Engineer: The target is a rhodanese-related sulfurtransferase from Rhodobacterales.

Target sequence: MKRLLLALAAAVQVVAPAARAGDVVTLAPAAQDLERGEALVVDIREPSEWRETGVLPNAVLVPFRDADSFLAQVGPRLKPGQPIALICRSGRRSAAAAAAIAGRSEHPVVNVAGGMVRLMHEGYRPAPCPVC

Starting minibinder: QPHPQFASILDQLLRMLREVRNNPGQFSPGMAAFIQRYLERKLRSVADIDDDDERAELERAVRRAMRLLRRRFRELARRAAAQ

Computed backbone of the complex, before any changes:
């Protein structure tokens, strides 16, 4: 009985179960992966940092205060099952923010390692902040 | 001259392989599908690397990550079915 059930589960590759809440992965996407990818990119830095460096043009600009306020602001912009990619200056704040919202939503969470500093070091030039 | 992104891509692939291997209870099918699509995009971008040895090394690393991801997903599916 168990071996038959395991074999049937292994054979069901096309129809994945619904995503579980709270998943986090740390990745180092290039800027074009963030601009052309499927994740909703959220820049969680403070407005002065957006003014100083510029931003990714497709990013939602939401400073991270706490999990509840963050999810309230970002939730209406998410498509079902869409990953959330969090970016800050260096990756430290986005790692903490990812941990804080893990288990609070159905969306996979991506922590962008190295933040905007890494993207710029790799040659990316951010766009001017549209709300600054 | 080394490709500007070669060392960064390799380091982050190795980091991700560790995370995929070592994250036993938090690797959902939705995350697995996302990571697989991300790796497929990376594999396509490796074709643009001119150095044959760097290209081959990155290609092997990406394909290894894809195999590890598929094993993890099958393992999680089996555990769910045994519930």
């Amino acid at each position: 009985m168990k071996r038959l059930l395991l074999a049937l589960a292994a054979a069901v590759q096309v129809v994945a179960p619904a995503a579980r809440a709270g998943d986090v992965v740390t990745l180092a996407p290039a800027a074009q992966d963030l601009e052309r990818g499927e994740a909703l990119v959220v820049d969680i830095r403070e407005p002065s940092e957006w003014r100083e460096t510029g931003v990714l043009p497709n990013a939602v600009l939401v400073p991270f205060r706490d999990a509840d306020s963050f999810l309230a602001q970002v939730g209406p912009r998410l498509k079902p099952g869409q990953p959330i990619a969090l970016i800050c200056r260096s990756g430290r704040r986005s790692a903490a923010a990812a941990a804080a919202i893990a288990g609070r939503s159905e969306h996979p969470v991506v922590n962008v390692a190295g933040g905007m500093v890494r993207l710029m070091h790799e040659g990316y030039r951010p766009a001017p902040c549209p709300v600054c | 001259q080394p490709h500007p992104q070669f060392a960064s891509i390799l380091d982050q692939l190795l980091r991700m392989l560790r995370e995929v291997r070592n994250n036993p209870g938090q690797f959902s099918p939705g995350m697995a599908a996302f990571i697989q699509r991300y790796l497929e995009r990376k594999l396509r971008s490796v074709a643009d690397i001119d150095d044959d040895d760097e290209r081959a090394e990155l290609e092997r690393a990406v394909r290894r990550a894809m195999r590890l991801l598929r094993r993890r997903f099958r393992e999680l599916a089996r555990r769910a079915a045994a519930q």

Analyst: Every structure and binding outcome here is a computed prediction, not a measurement.

Engineer: I only have budget for mutants that improve binding. Does S8K with P29S qualify?

Analyst: It doesn't; predicted binding goes down. In binder helix 1, S8 only grazes target E122, while lysine forms a salt bridge with it. Position 29, in helix 2, has no lasting target contact either way. The pose shifts, and the new charge pair doesn't explain the decline.

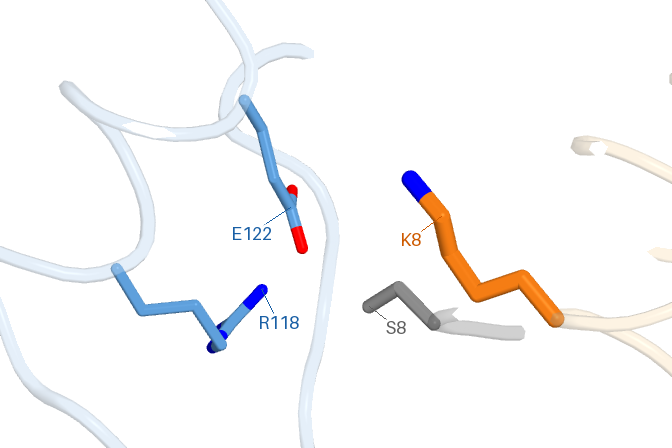
S8K near target R118 and E122, with the old side chain gray, the new one orange and target residues blue. Only one of the repeated predictions is pictured each time, with dashes for its possible hydrogen bonds; some don't hold up in repeat predictions, and the text doesn't count them.

Engineer: With Y38W and A81Y, is binding tightened or loosened?

Analyst: Loosened, by the look of the prediction. In helix 2, Y38 rests against target L27, P29 and D33. Tryptophan trades D33 for A28, including a hydrogen bond to its backbone, and the pose shifts. Position 81, in helix 3, stays out of the interface. The larger ring may fit less well, though neither substitution is isolated.

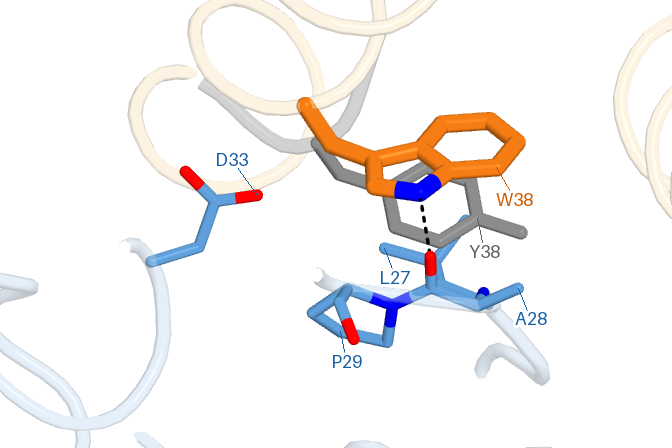
Y38W with target L27, A28, P29 and D33, the old binder overlaid on the new pose.

Engineer: Predict the consequence of M31A with F34Y for target engagement.

Analyst: Probably much weaker engagement. Both sit in helix 2, where M31 lies against target D23, V24, V25 and P108, and F34 against target L27, E38, P83 and V110. The mutant cannot be placed reliably, and this pair alone doesn't tell us which substitution is responsible.

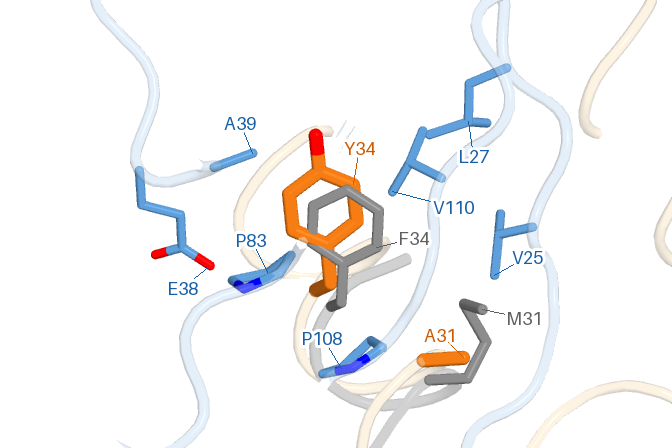
F34Y and M31A with target V25, L27, E38, A39, P83, P108 and V110.

Engineer: Does F34Y alone qualify as an improvement?

Analyst: It qualifies; predicted binding goes up, and this becomes the template. Tyrosine keeps phenylalanine's partners and adds target A39. As the pose adjusts, binder R37, Y38 and R41 settle against target E38, A28 and D33 respectively, while binder K42 loses its salt bridge to D33. The gain may come from this overall reseating. It also implicates M31A in the previous loss.

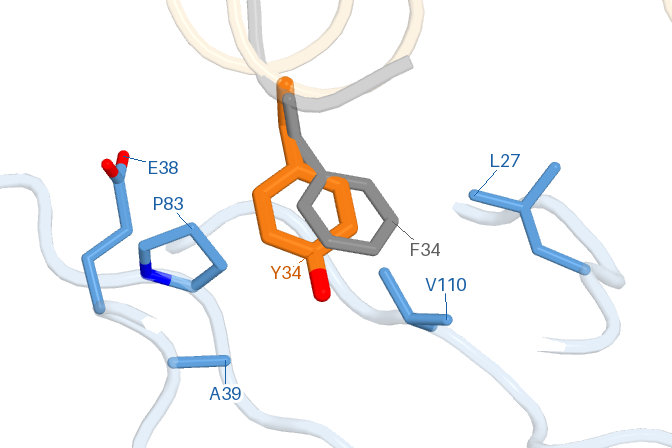
F34Y with target L27, E38, A39, P83 and V110, the old binder overlaid on the new pose.

Engineer: Does L17A tighten or loosen that template's binding?

Analyst: It is predicted to loosen it. L17, in helix 1, only brushes target L8, and alanine loses that touch. The pose shifts: binder Y34 leaves target L27 and A39, and binder Y38 loses a hydrogen bond to the backbone of target A28, although contacts with target D33 return. Leucine may help position the helices.

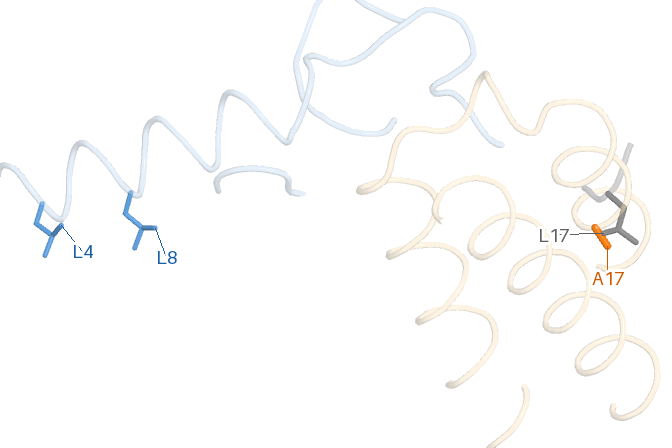
L17A near target L4 and L8.

Engineer: What would S28A with R41A do to engagement?

Analyst: It is predicted to weaken it greatly. Loop residue S28 hydrogen-bonds to target D23, which alanine can do only through its backbone. In helix 2, shortening R41 nearly removes its contact with target D33. Helix 1 also resettles, with binder I9 and L13 meeting target L27 as binder Q12 and M16 lose their contacts. Either missing polar side chain could matter.

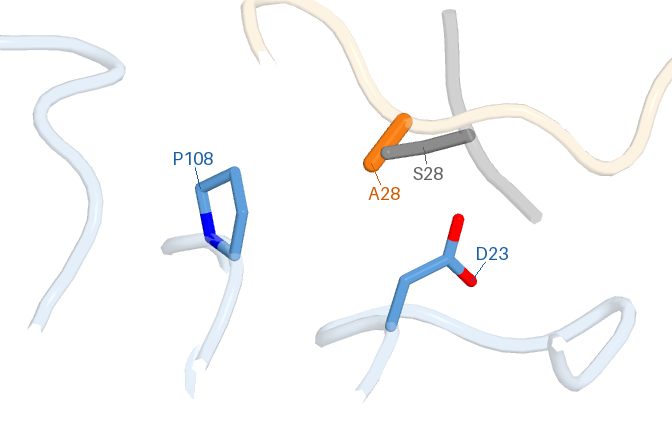
S28A near target D23 and P108.

Engineer: Does L14N with Y34L earn a place in my budget?

Analyst: It doesn't; predicted binding is flat. In helix 1, position 14 loses contact with target A7. Leucine at 34 retains only target P83 and V110, and in the shifted pose binder M16 and R37 stop nestling against target L27 and E38. The contacts don't explain why this costs so little, though a sizeable hydrophobic side chain may suffice at 34.

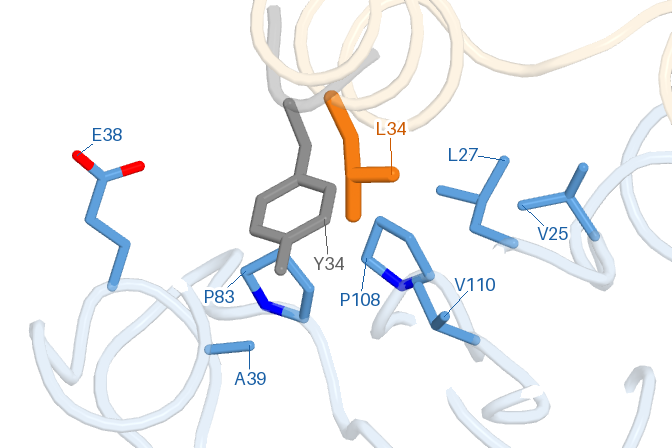
Y34L with target V25, L27, E38, A39, P83, P108 and V110.

Engineer: With N22S, is binding tightened or loosened?

Analyst: Seemingly neither, in the model. Neither asparagine nor serine at this helix 1 position holds a contact with the target, so a swap between small polar residues plausibly matters little. The template still carries only F34Y.

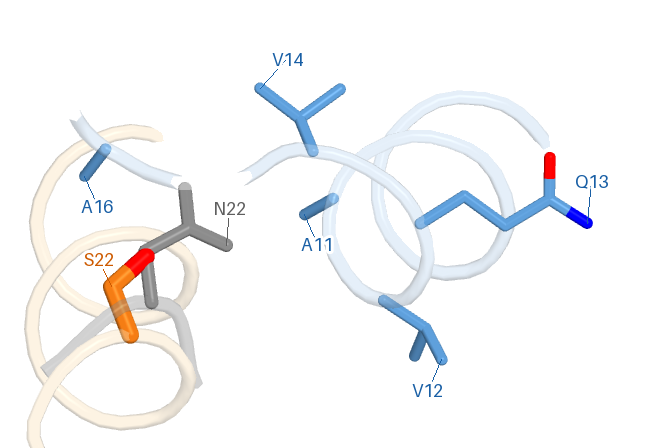
N22S with target A11, V12, Q13, V14 and A16.

Engineer: Predict the consequence of Y34A.

Analyst: Probably far weaker engagement. Alanine removes the ring that spans target L27, E38, A39, P83 and V110, and no dependable pose remains. Since the leucine mutant holds up, I infer that this largely nonpolar patch needs more covering than a methyl group provides.

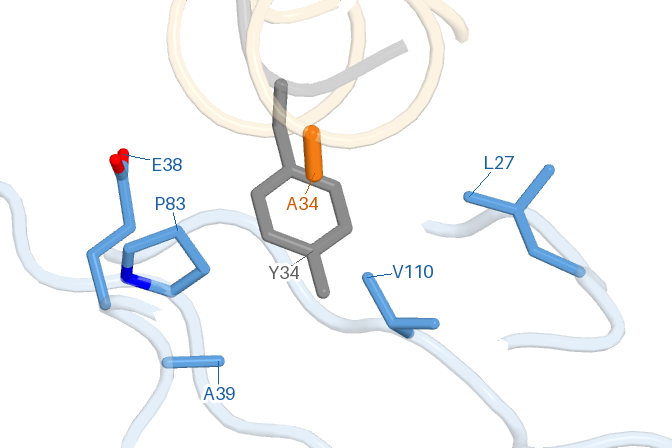
Y34A overlaid on the earlier pose, with target L27, E38, A39, P83 and V110.

Engineer: Does G30I with R41H qualify for my budget?

Analyst: It doesn't; predicted binding goes down a long way. Both positions are in binder helix 2, where G30 only skims target P108 and R41 rests on target D33. The mutant has no credible pose. A bulky isoleucine may crowd P108 where glycine leaves room, and the shorter, mostly neutral histidine may suit the acidic D33 less well than arginine, but neither effect is isolated.

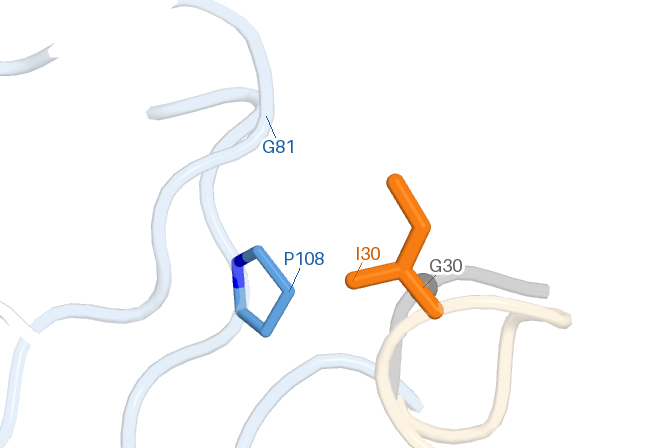
G30I overlaid on the earlier pose, with target G81 and P108.

Engineer: Does A65L tighten or loosen binding?

Analyst: Seemingly neither; computed binding is about level. This helix 3 position makes no persistent target contact with either side chain. The pose moves, and binder Q12 and M16 come away from target A28 and L27, without an evident net cost.

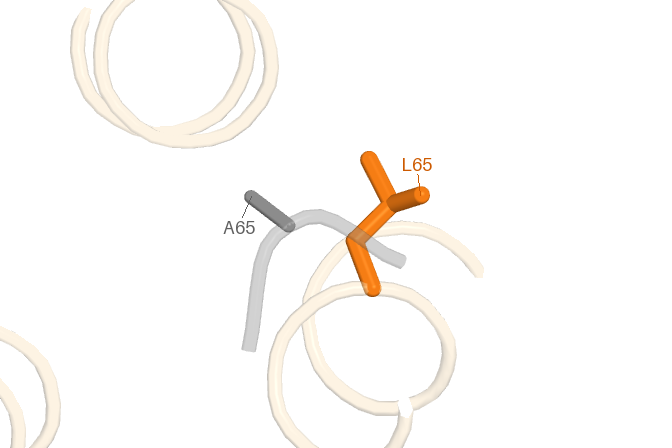
A65L, with no target residue close enough to draw.

Engineer: Predict how A61F affects target engagement.

Analyst: Probably weaker engagement. In helix 3, A61 skims target L4, whereas phenylalanine presses against L4 and L8. The pose shifts, adding contacts with target A11 and D33, but binder Y34, I35 and Y38 lose their packing against target A39, V25 and A28 respectively. The new hydrophobic contact may pull helix 2 out of its seat.

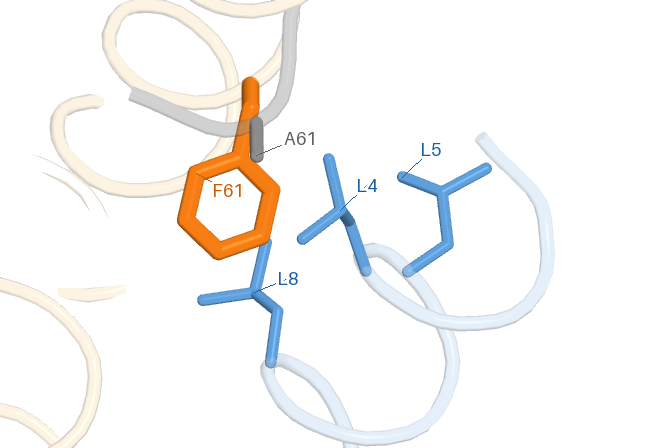
A61F near target L4, L5 and L8.

Engineer: Is E19K with M31D worth my budget?

Analyst: It isn't; predicted binding is much weaker. E19, in helix 1, contacts target V25 and T26 and hydrogen-bonds to the T26 backbone. Binder M31 covers target D23, V24, V25, P108 and V109. The mutant has no trustworthy pose. Aspartate would put a charge on a mostly nonpolar patch beside an acid, but the charge reversal at 19 could contribute too.

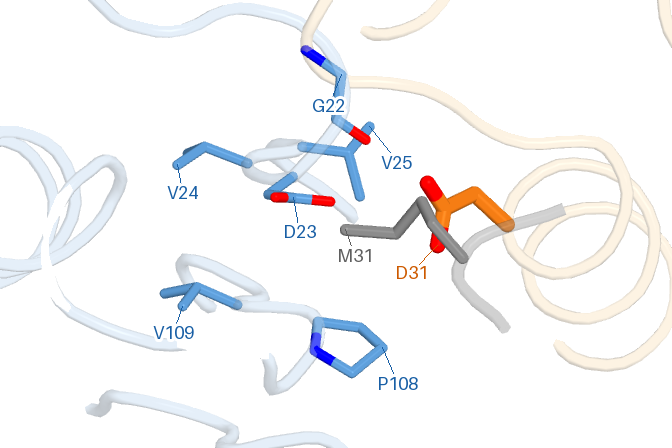
M31D overlaid on the earlier pose, with target G22, D23, V24, V25, P108 and V109.

Engineer: With M31I and R37I, is binding tightened or loosened?

Analyst: Greatly loosened, in the prediction, and the binder's placement becomes uncertain. Isoleucine cannot reproduce the salt bridge from R37, in helix 2, to target E38. At 31 it remains hydrophobic, but its branched shape may not follow the surface as flexible methionine does. The two effects can't be separated.

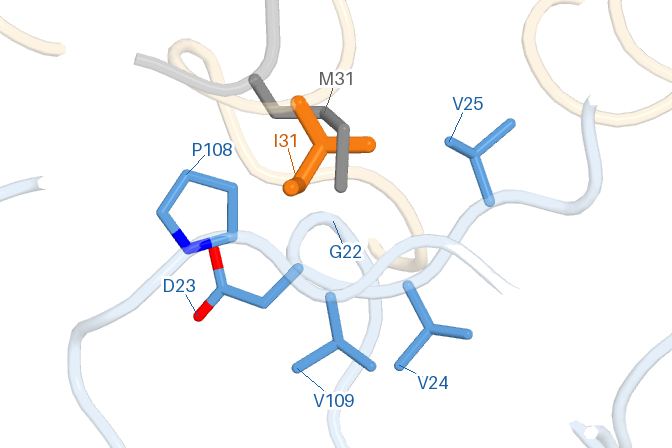
M31I overlaid on the earlier pose, with target G22, D23, V24, V25, P108 and V109.

Engineer: What do you expect from Y38R with R64Y?

Analyst: I expect much weaker engagement. The template's Y38 lies across target L27, A28 and P29 and hydrogen-bonds to the A28 backbone, while R64, in helix 3, just grazes target L5. No convincing pose emerges. Exchanging the ring at 38 for a flexible, charged chain is the likelier cause, though it isn't isolated.

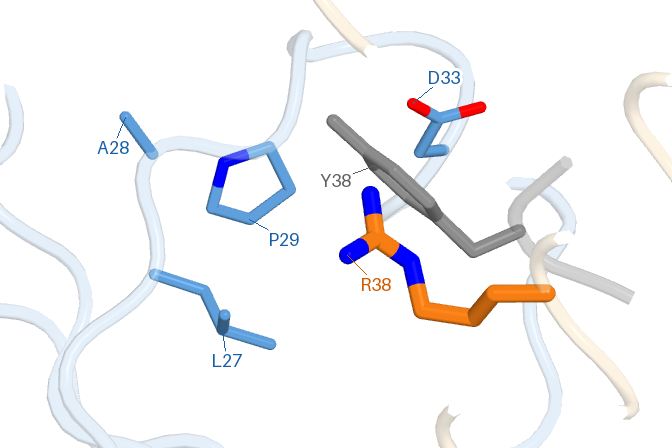
Y38R with target L27, A28, P29 and D33.

Engineer: Does S28A with Y34D qualify as an improvement?

Analyst: It doesn't; predicted binding falls sharply, with no reliable pose to inspect. Alanine removes the hydroxyl available to target D23, and aspartate would bring a negative charge to the nonpolar patch beside target E38. Both mutants containing S28A fare badly, but each has a second substitution that could account for it.

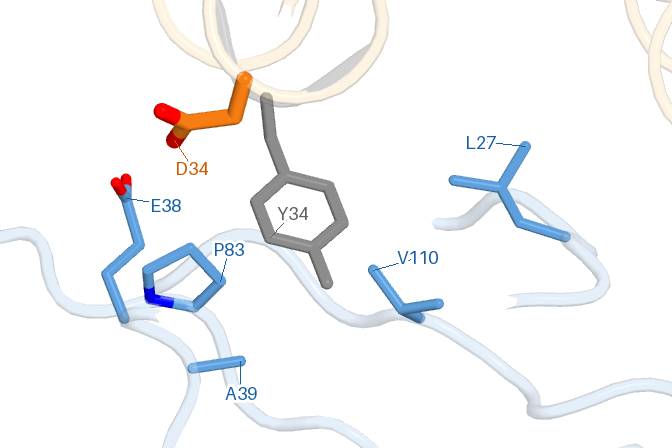
Y34D overlaid on the earlier pose, with target L27, E38, A39, P83 and V110.

Engineer: Is binding tighter or looser with Y38I alone?

Analyst: Far looser, going by the prediction. The binder adopts a different pose, with isoleucine against target D33 instead of L27, A28 and P29, and the backbone hydrogen bond is gone. Hydrophobicity alone seems insufficient. Together with the tryptophan and arginine mutants, this suggests that tyrosine's particular shape and hydroxyl suit the site.

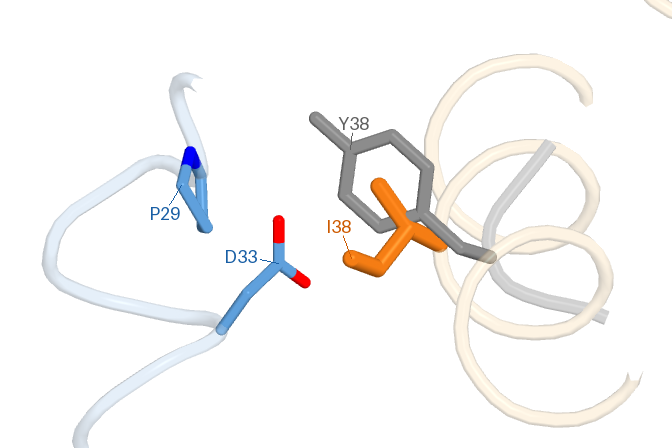
Y38I with target P29 and D33, the old binder overlaid on the new pose.

Engineer: Predict the consequence of E19Q with Q26N.

Analyst: Stronger engagement is predicted, and both join F34Y in the template. Glutamine at 19 keeps the contact and backbone hydrogen bond with target T26 but leaves V25. In the binder's loop, Q26 brushes target A21, G22 and D23, and asparagine brushes only D23. Removing a charge beside the target's strand may ease burial, but the contacts don't establish a cause.

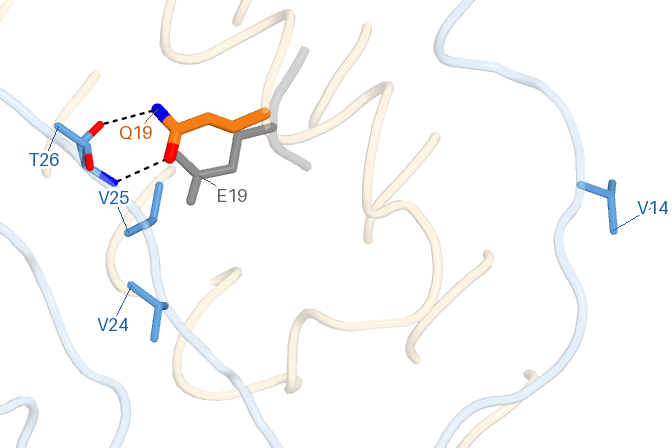
E19Q with target V14, V24, V25 and T26.

Engineer: Does Q12H with F27Y qualify for my budget?

Analyst: It qualifies; predicted binding goes up, so both enter the template. In helix 1, histidine rests on target A28 as glutamine does. In the loop, F27 sits against target V25, whereas tyrosine lightly touches D23, V24 and V25. The pose shifts, and binder L17, R21 and E57 release target L8, A11 and M1. These contacts don't clearly explain the gain, and neither substitution can take sole credit.

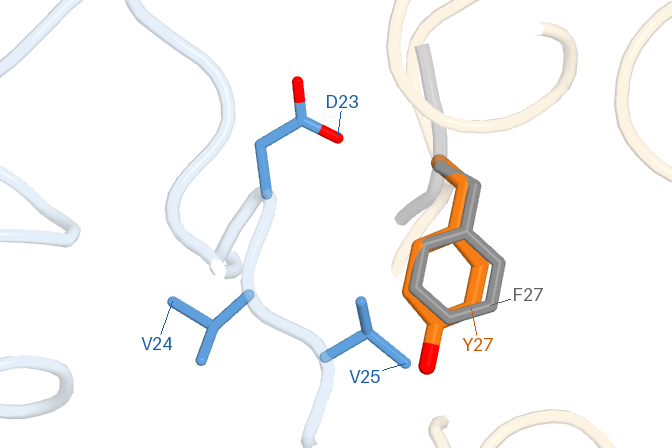
F27Y with target D23, V24 and V25.

Engineer: Which design is best overall?

Analyst: The one carrying Q12H, E19Q, Q26N, F27Y and F34Y. It is predicted to bind far better than the start, with a confidently modelled interface.

Final sequence: QPHPQFASILDHLLRMLRQVRNNPGNYSPGMAAYIQRYLERKLRSVADIDDDDERAELERAVRRAMRLLRRRFRELARRAAAQ

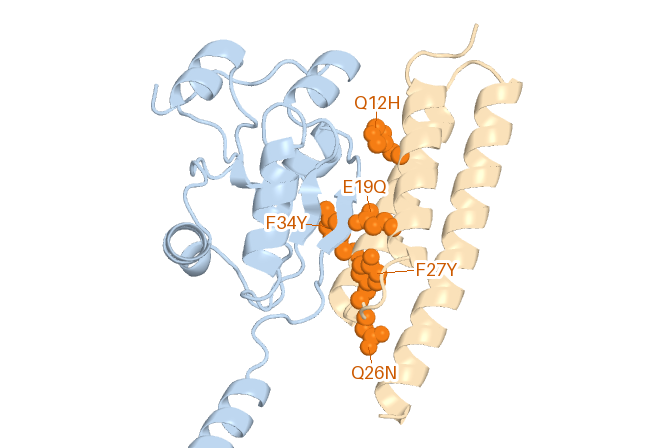
The final complex, with the target pale blue, the binder pale orange and side chains that differ from the start as orange spheres.

Engineer: What does this target want from a binder?

Analyst: The predictions favor a helix 2 that covers the nonpolar surface around target V25, L27, P83, P108 and V110. On the binder, that means methionine at 31, a substantial hydrophobic side chain such as tyrosine at 34, and tyrosine at 38 reaching the backbone of target A28. Binder M16 and I35 add nonpolar contacts.

Around that core they favor polar partners: binder Q19 for the backbone of target T26, binder S28 for target D23, and binder R37 and R41 for target E38 and D33, although the evidence there comes from paired substitutions. They argue against alanine or a negative charge at binder positions 31 and 34, replacing Y38, trimming L17, and adding bulk at 61 or, less certainly, at 30.